# Designing a nanobody against an IS3 family transposase

The target is an IS3 family transposase from Bacilli, possibly just one domain of the protein. The binding site spans several helices and a loop, and it mixes aromatic, aliphatic and charged side chains.

Target sequence: MRNVELYQTISSLHEEKNYSITQLCQLAGIARSSYYKWVKWQPSKKEMANRKLAKEIKKKYDSKKGAIGYRQIRMQINRKLKKQYSRNRYYRLMKAIGIKAVIKKSVPLI

The binder is a nanobody of 123 residues, numbered sequentially along the chain without an antibody numbering scheme.

Starting nanobody: QVQLQESGGGLVQAGGSLRLSCAASERIFTRYFMGWFRQAPGREREFLAQINPIGGSTYYAESVKDRTTISRDNAKNTVYLEMNNLNADDTGIYFCAAFPGGGAFLFDGSAYWGQGTQVTVSS

In silico complex, binder last:
């Protein structure tokens, strides 16, 4: 996804200034196929589900004012939605929306 | 500043159609996927339709795809939503959005949003 701004620039230069997509991709050092994959992008059923889940995570996190870890978020939301979404899915979505899990410190002495 | 402006909302009779417009700045229009969402009172904002930056690819939510069309007019930097056979469940605030596509679709905060236009469907 780091290339999204580059794709957007190629799109605008092509549409507004009539520069060649092939030449723009060559100058940018990217494959034309990568550009057209972005242009043709559509949300998958998984992405639509992830959008719904991300909103539930955000809502739960905000309702607890950030004092809830991702394990508790996962357990509560999976129970609410009657789903068994994986730990990695929650971790990825929380990272992507900028939420850090609260880690309860059970401390060894230093 | 937001550079998306919806128009065309209002009162519509059940069984009728809506036709909404969203004017976007040139810098947004050629760089972003454009989409339409709606929000009924007390509900989460619902995705309806999207169109890619160049107009060759559209995608519709399954619940509305049989009666919905998204289109764009590049000369006017404007995206349109047409929806037919309206019913009371179509009442809500309709939002235009501009988003970069891919993973950014996951987040309302990754998109530019219009102010919204109210559509009310009467019986």

All structures and outcomes here come from computation, and none has been measured in an experiment. Each round alters the best design so far and is compared with it.

## The glycines of CDR3

What happens when G102E puts an acid into the nanobody's CDR3? Predicted affinity falls sharply. The glycine only grazes target M1 and W41, and the variant has no reliable pose. A long, charged side chain may be hard to accommodate beside these nonpolar residues.

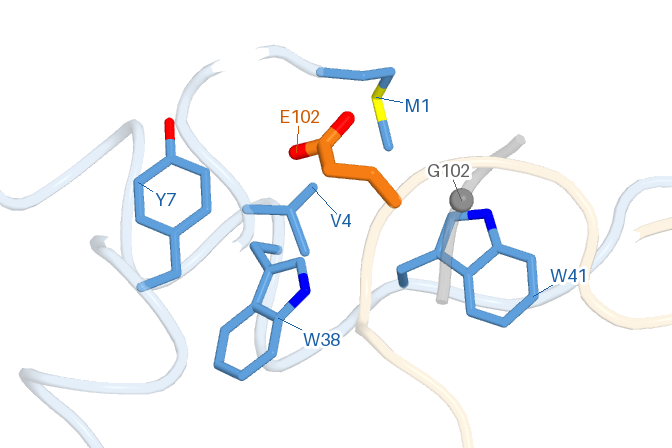
G102E laid onto the earlier pose near target M1 and W41, with the old side chain gray, the new one orange and target residues blue. In every panel, a dashed line is a polar contact in that particular model; only those that persist from model to model count as bonds in the text.

Would a hydrophobic substitution next door, G101L, behave differently? It too is predicted to be strongly deleterious. G101 also brushes target M1 and W41, and with leucine the model cannot place the binder confidently. The loop may need glycine's small size or backbone freedom here.

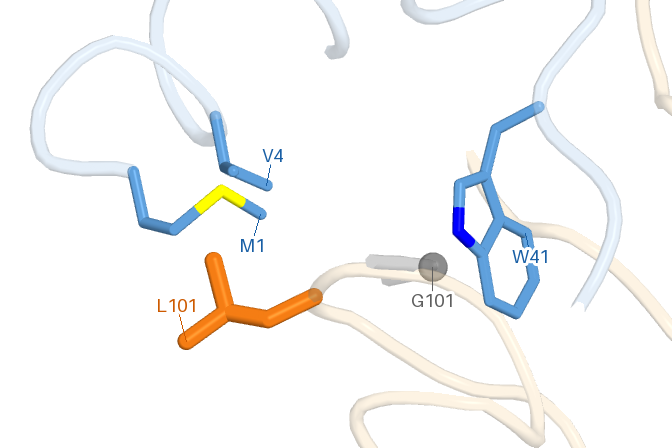
G101L laid onto the earlier pose, with target M1, V4 and W41.

## CDR2 along the central face

How does CDR2 respond to P53M? Predicted affinity falls. Methionine rests against target W38 as proline does, but elsewhere binder Y59 loses its packing on target Q42, and binder F99 its packing on target W41. Proline's rigid ring probably helps position the binder for those contacts.

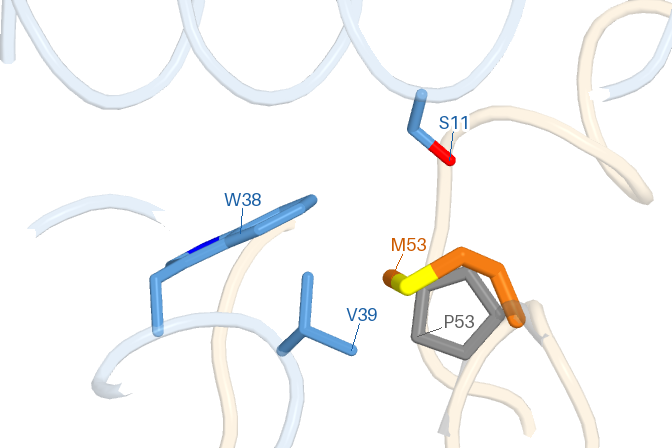
P53M near target S11, W38 and V39, with the old binder laid onto the new pose.

And S57N, which trades a CDR2 hydroxyl for an amide? This is predicted to be neutral. Both side chains hydrogen-bond to target Q42, so asparagine seems simply to do the same job. The starting design remains the best design so far.

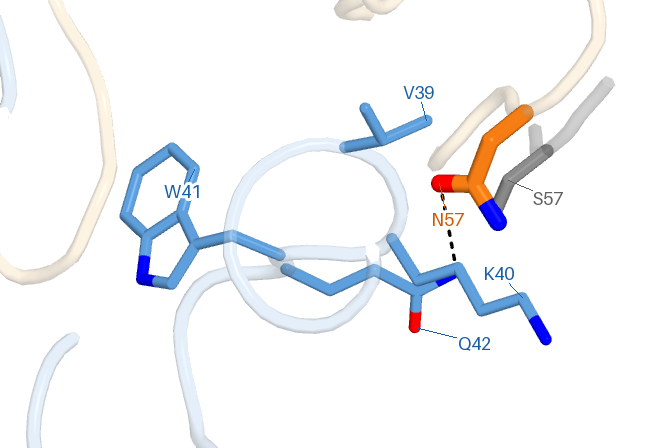
S57N beside target V39, K40, W41 and Q42.

## CDR1 and CDR3 across the helices and loop

Can CDR1 take an aromatic ring through R31Y? The substitution is predicted to be highly deleterious. Arginine lies against target Q8 and S12, hydrogen-bonding to S12 and, through its backbone, to Q8. Tyrosine yields no dependable pose, perhaps because a stiff ring cannot follow this polar helix surface as a flexible chain does.

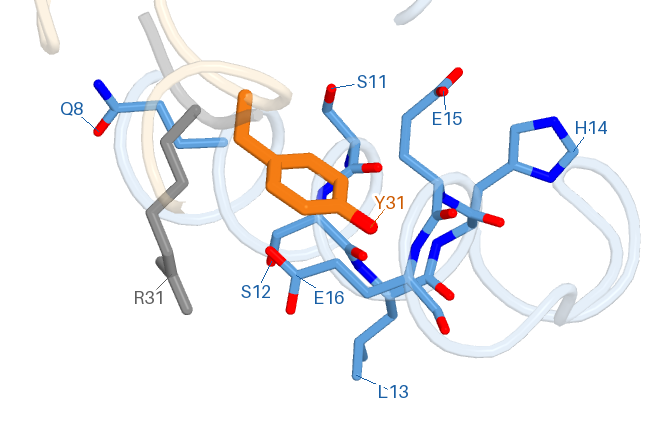
R31Y laid onto the earlier pose, with target Q8, S11, S12 and E16.

What about changing CDR2 and CDR3 together with N52G/P100A/G102P? Predicted affinity drops steeply. Binder N52 normally hydrogen-bonds to the backbone of target V39, and the backbone of binder P100 bonds to target W38. The variant cannot be placed with confidence. Removing an amide and moving a proline could both disturb the fit, but this round cannot separate the three substitutions.

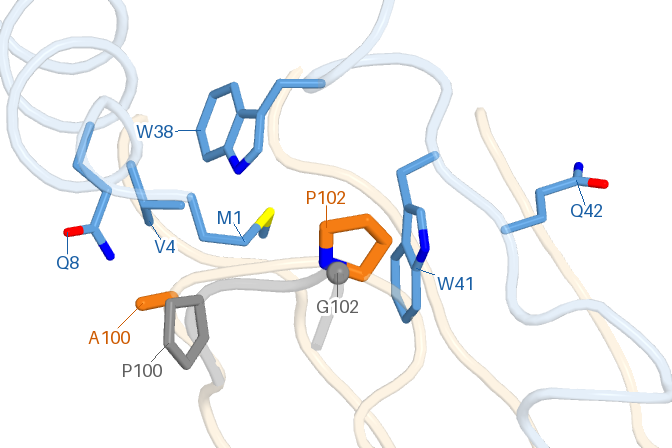
P100A and G102P laid onto the earlier pose, with target M1, W38 and W41.

What does F105N, a small polar replacement in CDR3, do? It brings a large fall in predicted affinity. Phenylalanine nestles among target W41, P43, M48 and R51, while its backbone hydrogen-bonds to R51. No convincing complex emerges with asparagine, which probably cannot fill that largely nonpolar hollow.

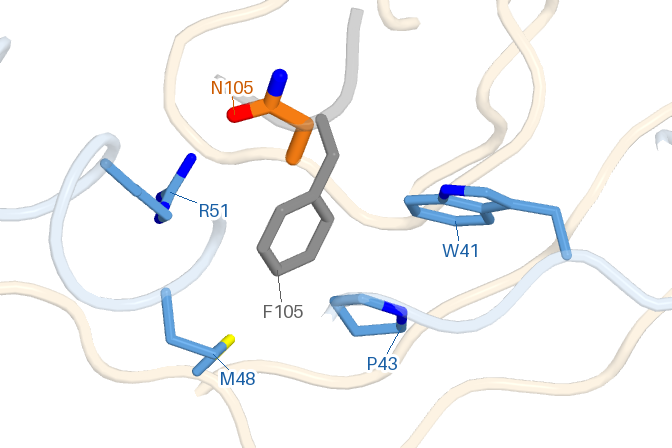
F105N laid onto the earlier pose, with target W41, P43, M48 and R51.

Does the same hold in CDR1 for F33S? It is also predicted to be severely deleterious. The phenylalanine ring sits against target W38, V39 and W41, and the serine variant has no trustworthy pose. Serine offers almost no surface for those two tryptophans to pack against.

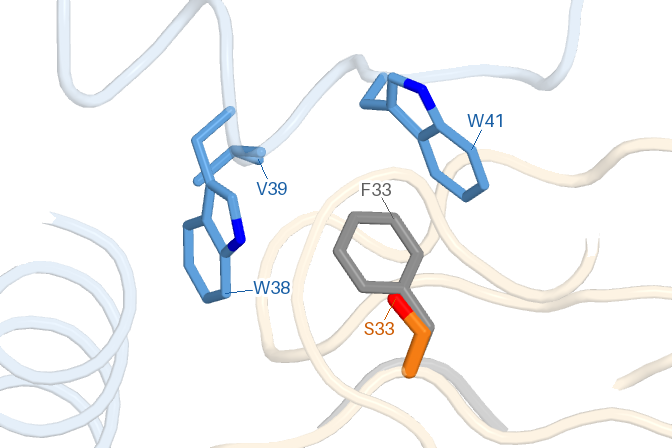
F33S laid onto the earlier pose, with target W38, V39 and W41.

Then how does F33M fare, given that methionine is large and hydrophobic? Predicted affinity again falls a long way, and the pose is again uncertain. Taken with the serine result, this suggests that target W38, V39 and W41 favor a flat aromatic partner, and that hydrophobicity alone is not enough.

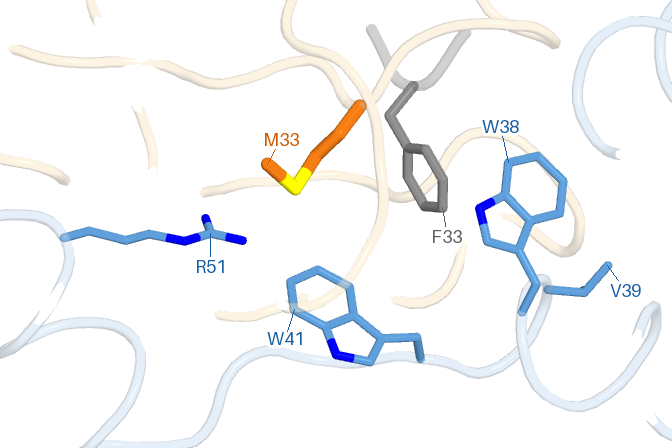
F33M with target W38, V39, W41 and R51.

What follows from adding a positive charge to CDR1 with T30R? The change is predicted to be deleterious. Threonine packs against target S12, E15 and E16, hydrogen-bonds to E16, and bonds to S11 through its backbone. Arginine keeps only the packing on S12 and E16 and forms no salt bridge with either glutamate. A short hydroxyl side chain appears to fit this helix better.

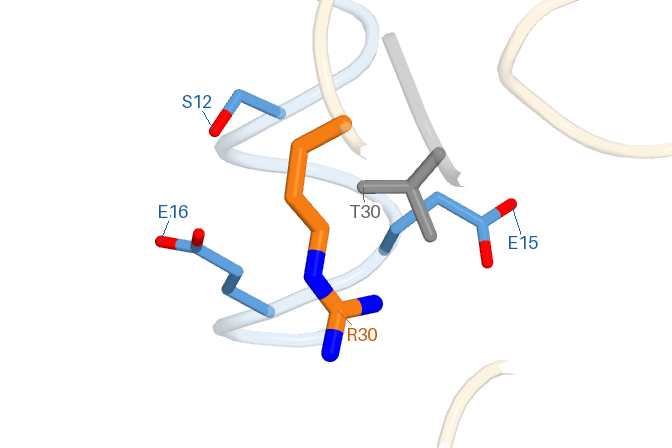
T30R beside target S12, E15 and E16.

## CDR3 from the tryptophans to the basic helix

What does one extra hydroxyl do at the base of CDR3, in F99Y? Predicted affinity rises, and this variant becomes the best design so far. Both rings pack on target W41 and no new hydrogen bond to the target appears, so the contacts leave the gain unexplained.

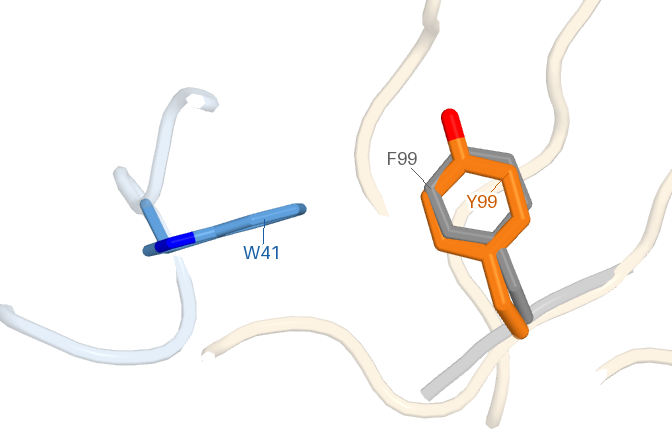
F99Y next to target W41.

With Y99 in place, how does R31Q/P100F/D108S do across CDR1 and CDR3? The combination is predicted to be strongly deleterious, and no reliable pose remains. It alters the residue lying on target Q8 and S12, the proline bonded to target W38, and the aspartate that forms salt bridges with target R51 and K55. Any of these changes could be responsible.

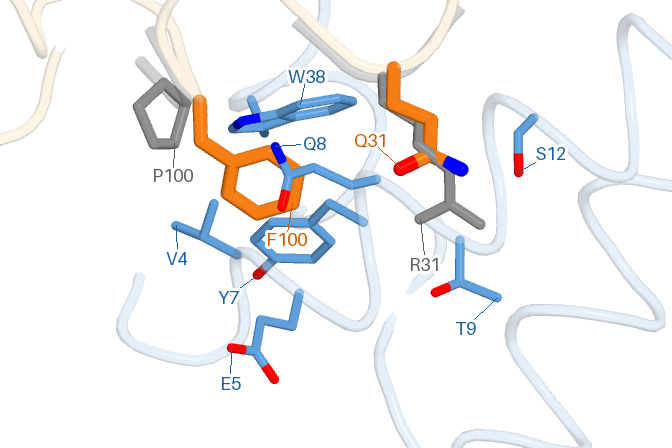
R31Q and P100F laid onto the earlier pose, with target Q8, S12 and W38.

What if G102P is made by itself in CDR3? It is predicted to be neutral and is not kept. Proline packs on target W41, which glycine only skims, and binder N52 gains a hydrogen bond to the W41 backbone. However, binder R31 loses its bond to target S12, so the changes may cancel. This tolerance suggests that N52G or P100A mattered more in the earlier triple substitution, although that design lacked Y99.

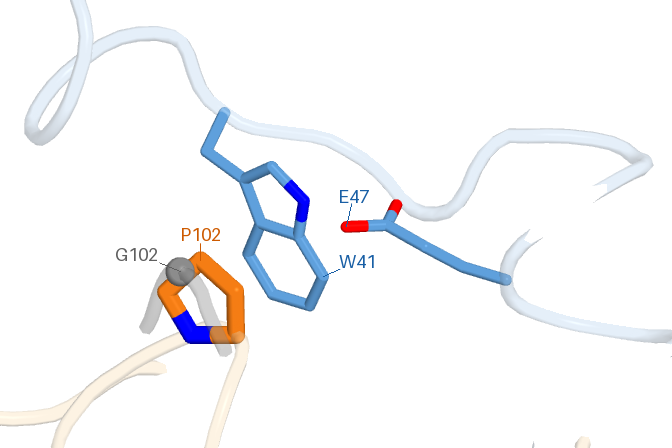
G102P with target W41 and E47.

And if that proline comes with two other CDR3 substitutions, as G102P/G103R/S110Y? The trio is predicted to be beneficial, and all three are carried forward. P102 again packs on target W41, and binder N52 again bonds to the W41 backbone. R103 makes no lasting target contact, Y110 lightly touches target A96, and binder F105 now reaches target E47. Since the proline alone is neutral, the gain probably needs one or both of its companions, perhaps through the shape of the loop.

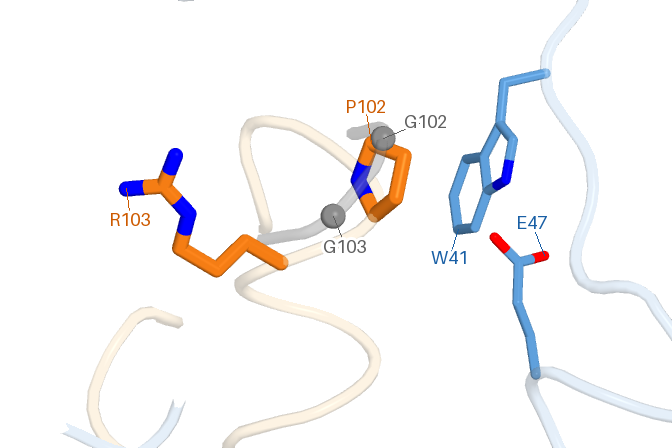
G102P and G103R, with target W41 and E47.

How does this design respond to D108Y, which swaps a CDR3 acid for a ring? Predicted affinity falls heavily. Aspartate pairs with the positive charges of target R51 and K55, whereas the tyrosine variant has no credible pose. Lost charge pairing is the likely cause, though added bulk may contribute.

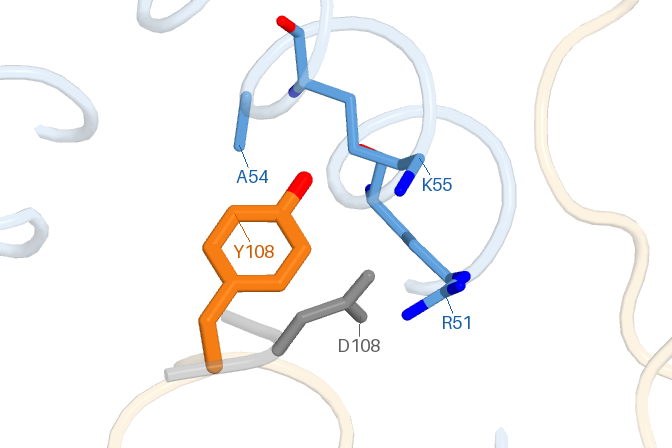
D108Y laid onto the earlier pose, with target R51, A54 and K55.

## The CDR2 and CDR3 flanks

What comes of enlarging a CDR2 side chain with I54Y? This is predicted to be very deleterious. Isoleucine fits among target S11, E15 and V39, and with tyrosine the binder's position becomes uncertain. The space between these helices may be too tight for a ring.

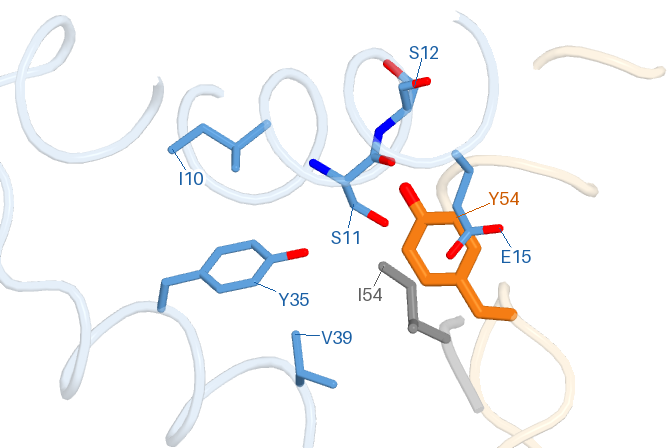
I54Y laid onto the earlier pose, with target S11, E15, Y35 and V39.

What about the opposite kind of change in CDR3, from aromatic to aliphatic, with F107L? The fall in predicted affinity is large. Phenylalanine spans target A54, A96 and I97, while leucine reaches only I97. Binder Y99 also loses target W41, and binder F105 loses target E47. The larger ring seems to brace the whole loop against the target.

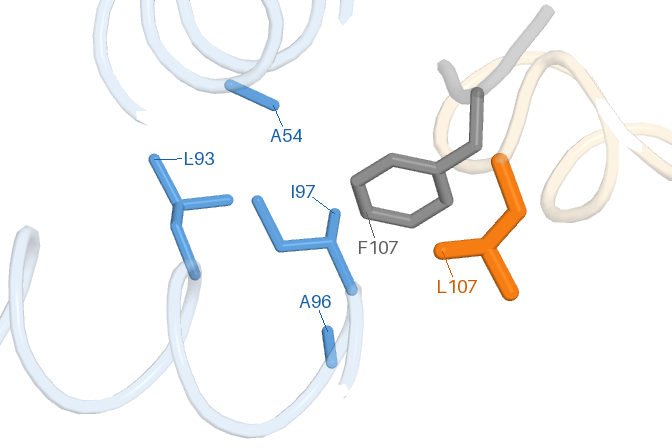
F107L with target A54, L93, A96 and I97.

Back in CDR2, what does a negative charge do, in S57D? It is predicted to be beneficial and is kept. By now serine has no stable target contact, and aspartate only just reaches target K40. Elsewhere, binder R27 gains a salt bridge with target E16, binder F33 packs on target V39, and the backbone of binder R45 bonds to target K55. The N52 bond to target W41 is lost, as is the packing of F105 on target E47 and of L106 on target R51. Because asparagine is neutral here in the starting design, attraction to K40 may help, but a small shift of the whole binder could matter as much.

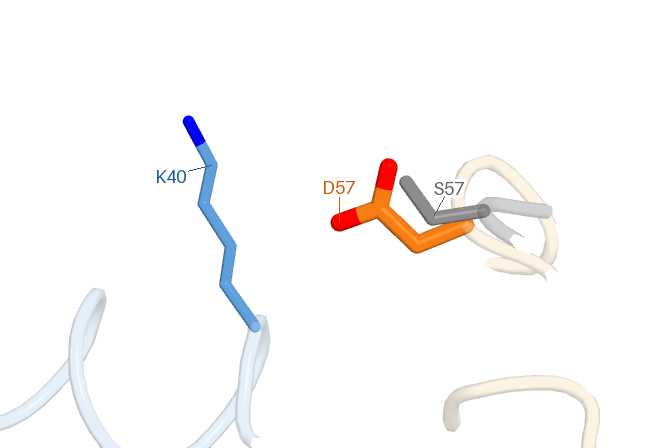
S57D near target K40.

## The complete interface

The best design overall carries S57D/F99Y/G102P/G103R/S110Y. Its predicted affinity is far higher than that of the starting nanobody, and its interface is modelled with confidence. In this complex, binder Y110 packs on target I97 and hydrogen-bonds to the backbone of target A96.

Final nanobody: QVQLQESGGGLVQAGGSLRLSCAASERIFTRYFMGWFRQAPGREREFLAQINPIGGDTYYAESVKDRTTISRDNAKNTVYLEMNNLNADDTGIYFCAAYPGPRAFLFDGYAYWGQGTQVTVSS

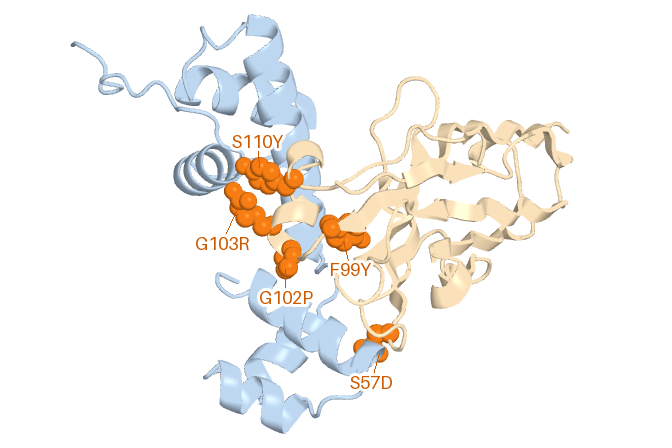
The whole final complex, with the target pale blue, the binder pale orange and side chains that differ from the start as orange spheres.

The predictions favor an aromatic core on the binder: F33 against target W38, V39 and W41, F105 among target W41, P43, M48 and R51, and F107 on the patch around target I97. Tyrosine is preferred to phenylalanine at binder position 99, beside target W41.

Around that core, they favor an acid at binder position 108 for target R51 and K55, and one at 57 near target K40. Binder T30 and R31 suit the target's polar first helix, while compact P53 and I54 suit target W38 and V39. In CDR3, the models support keeping G101 and taking P102, R103 and Y110 as a set.

They disfavor replacing the core rings with nonaromatic side chains, putting tyrosine at binder position 31, 54 or 108, and introducing leucine at 101 or glutamate at 102. Binder N52 and P100 are safest left alone, though neither is tested singly.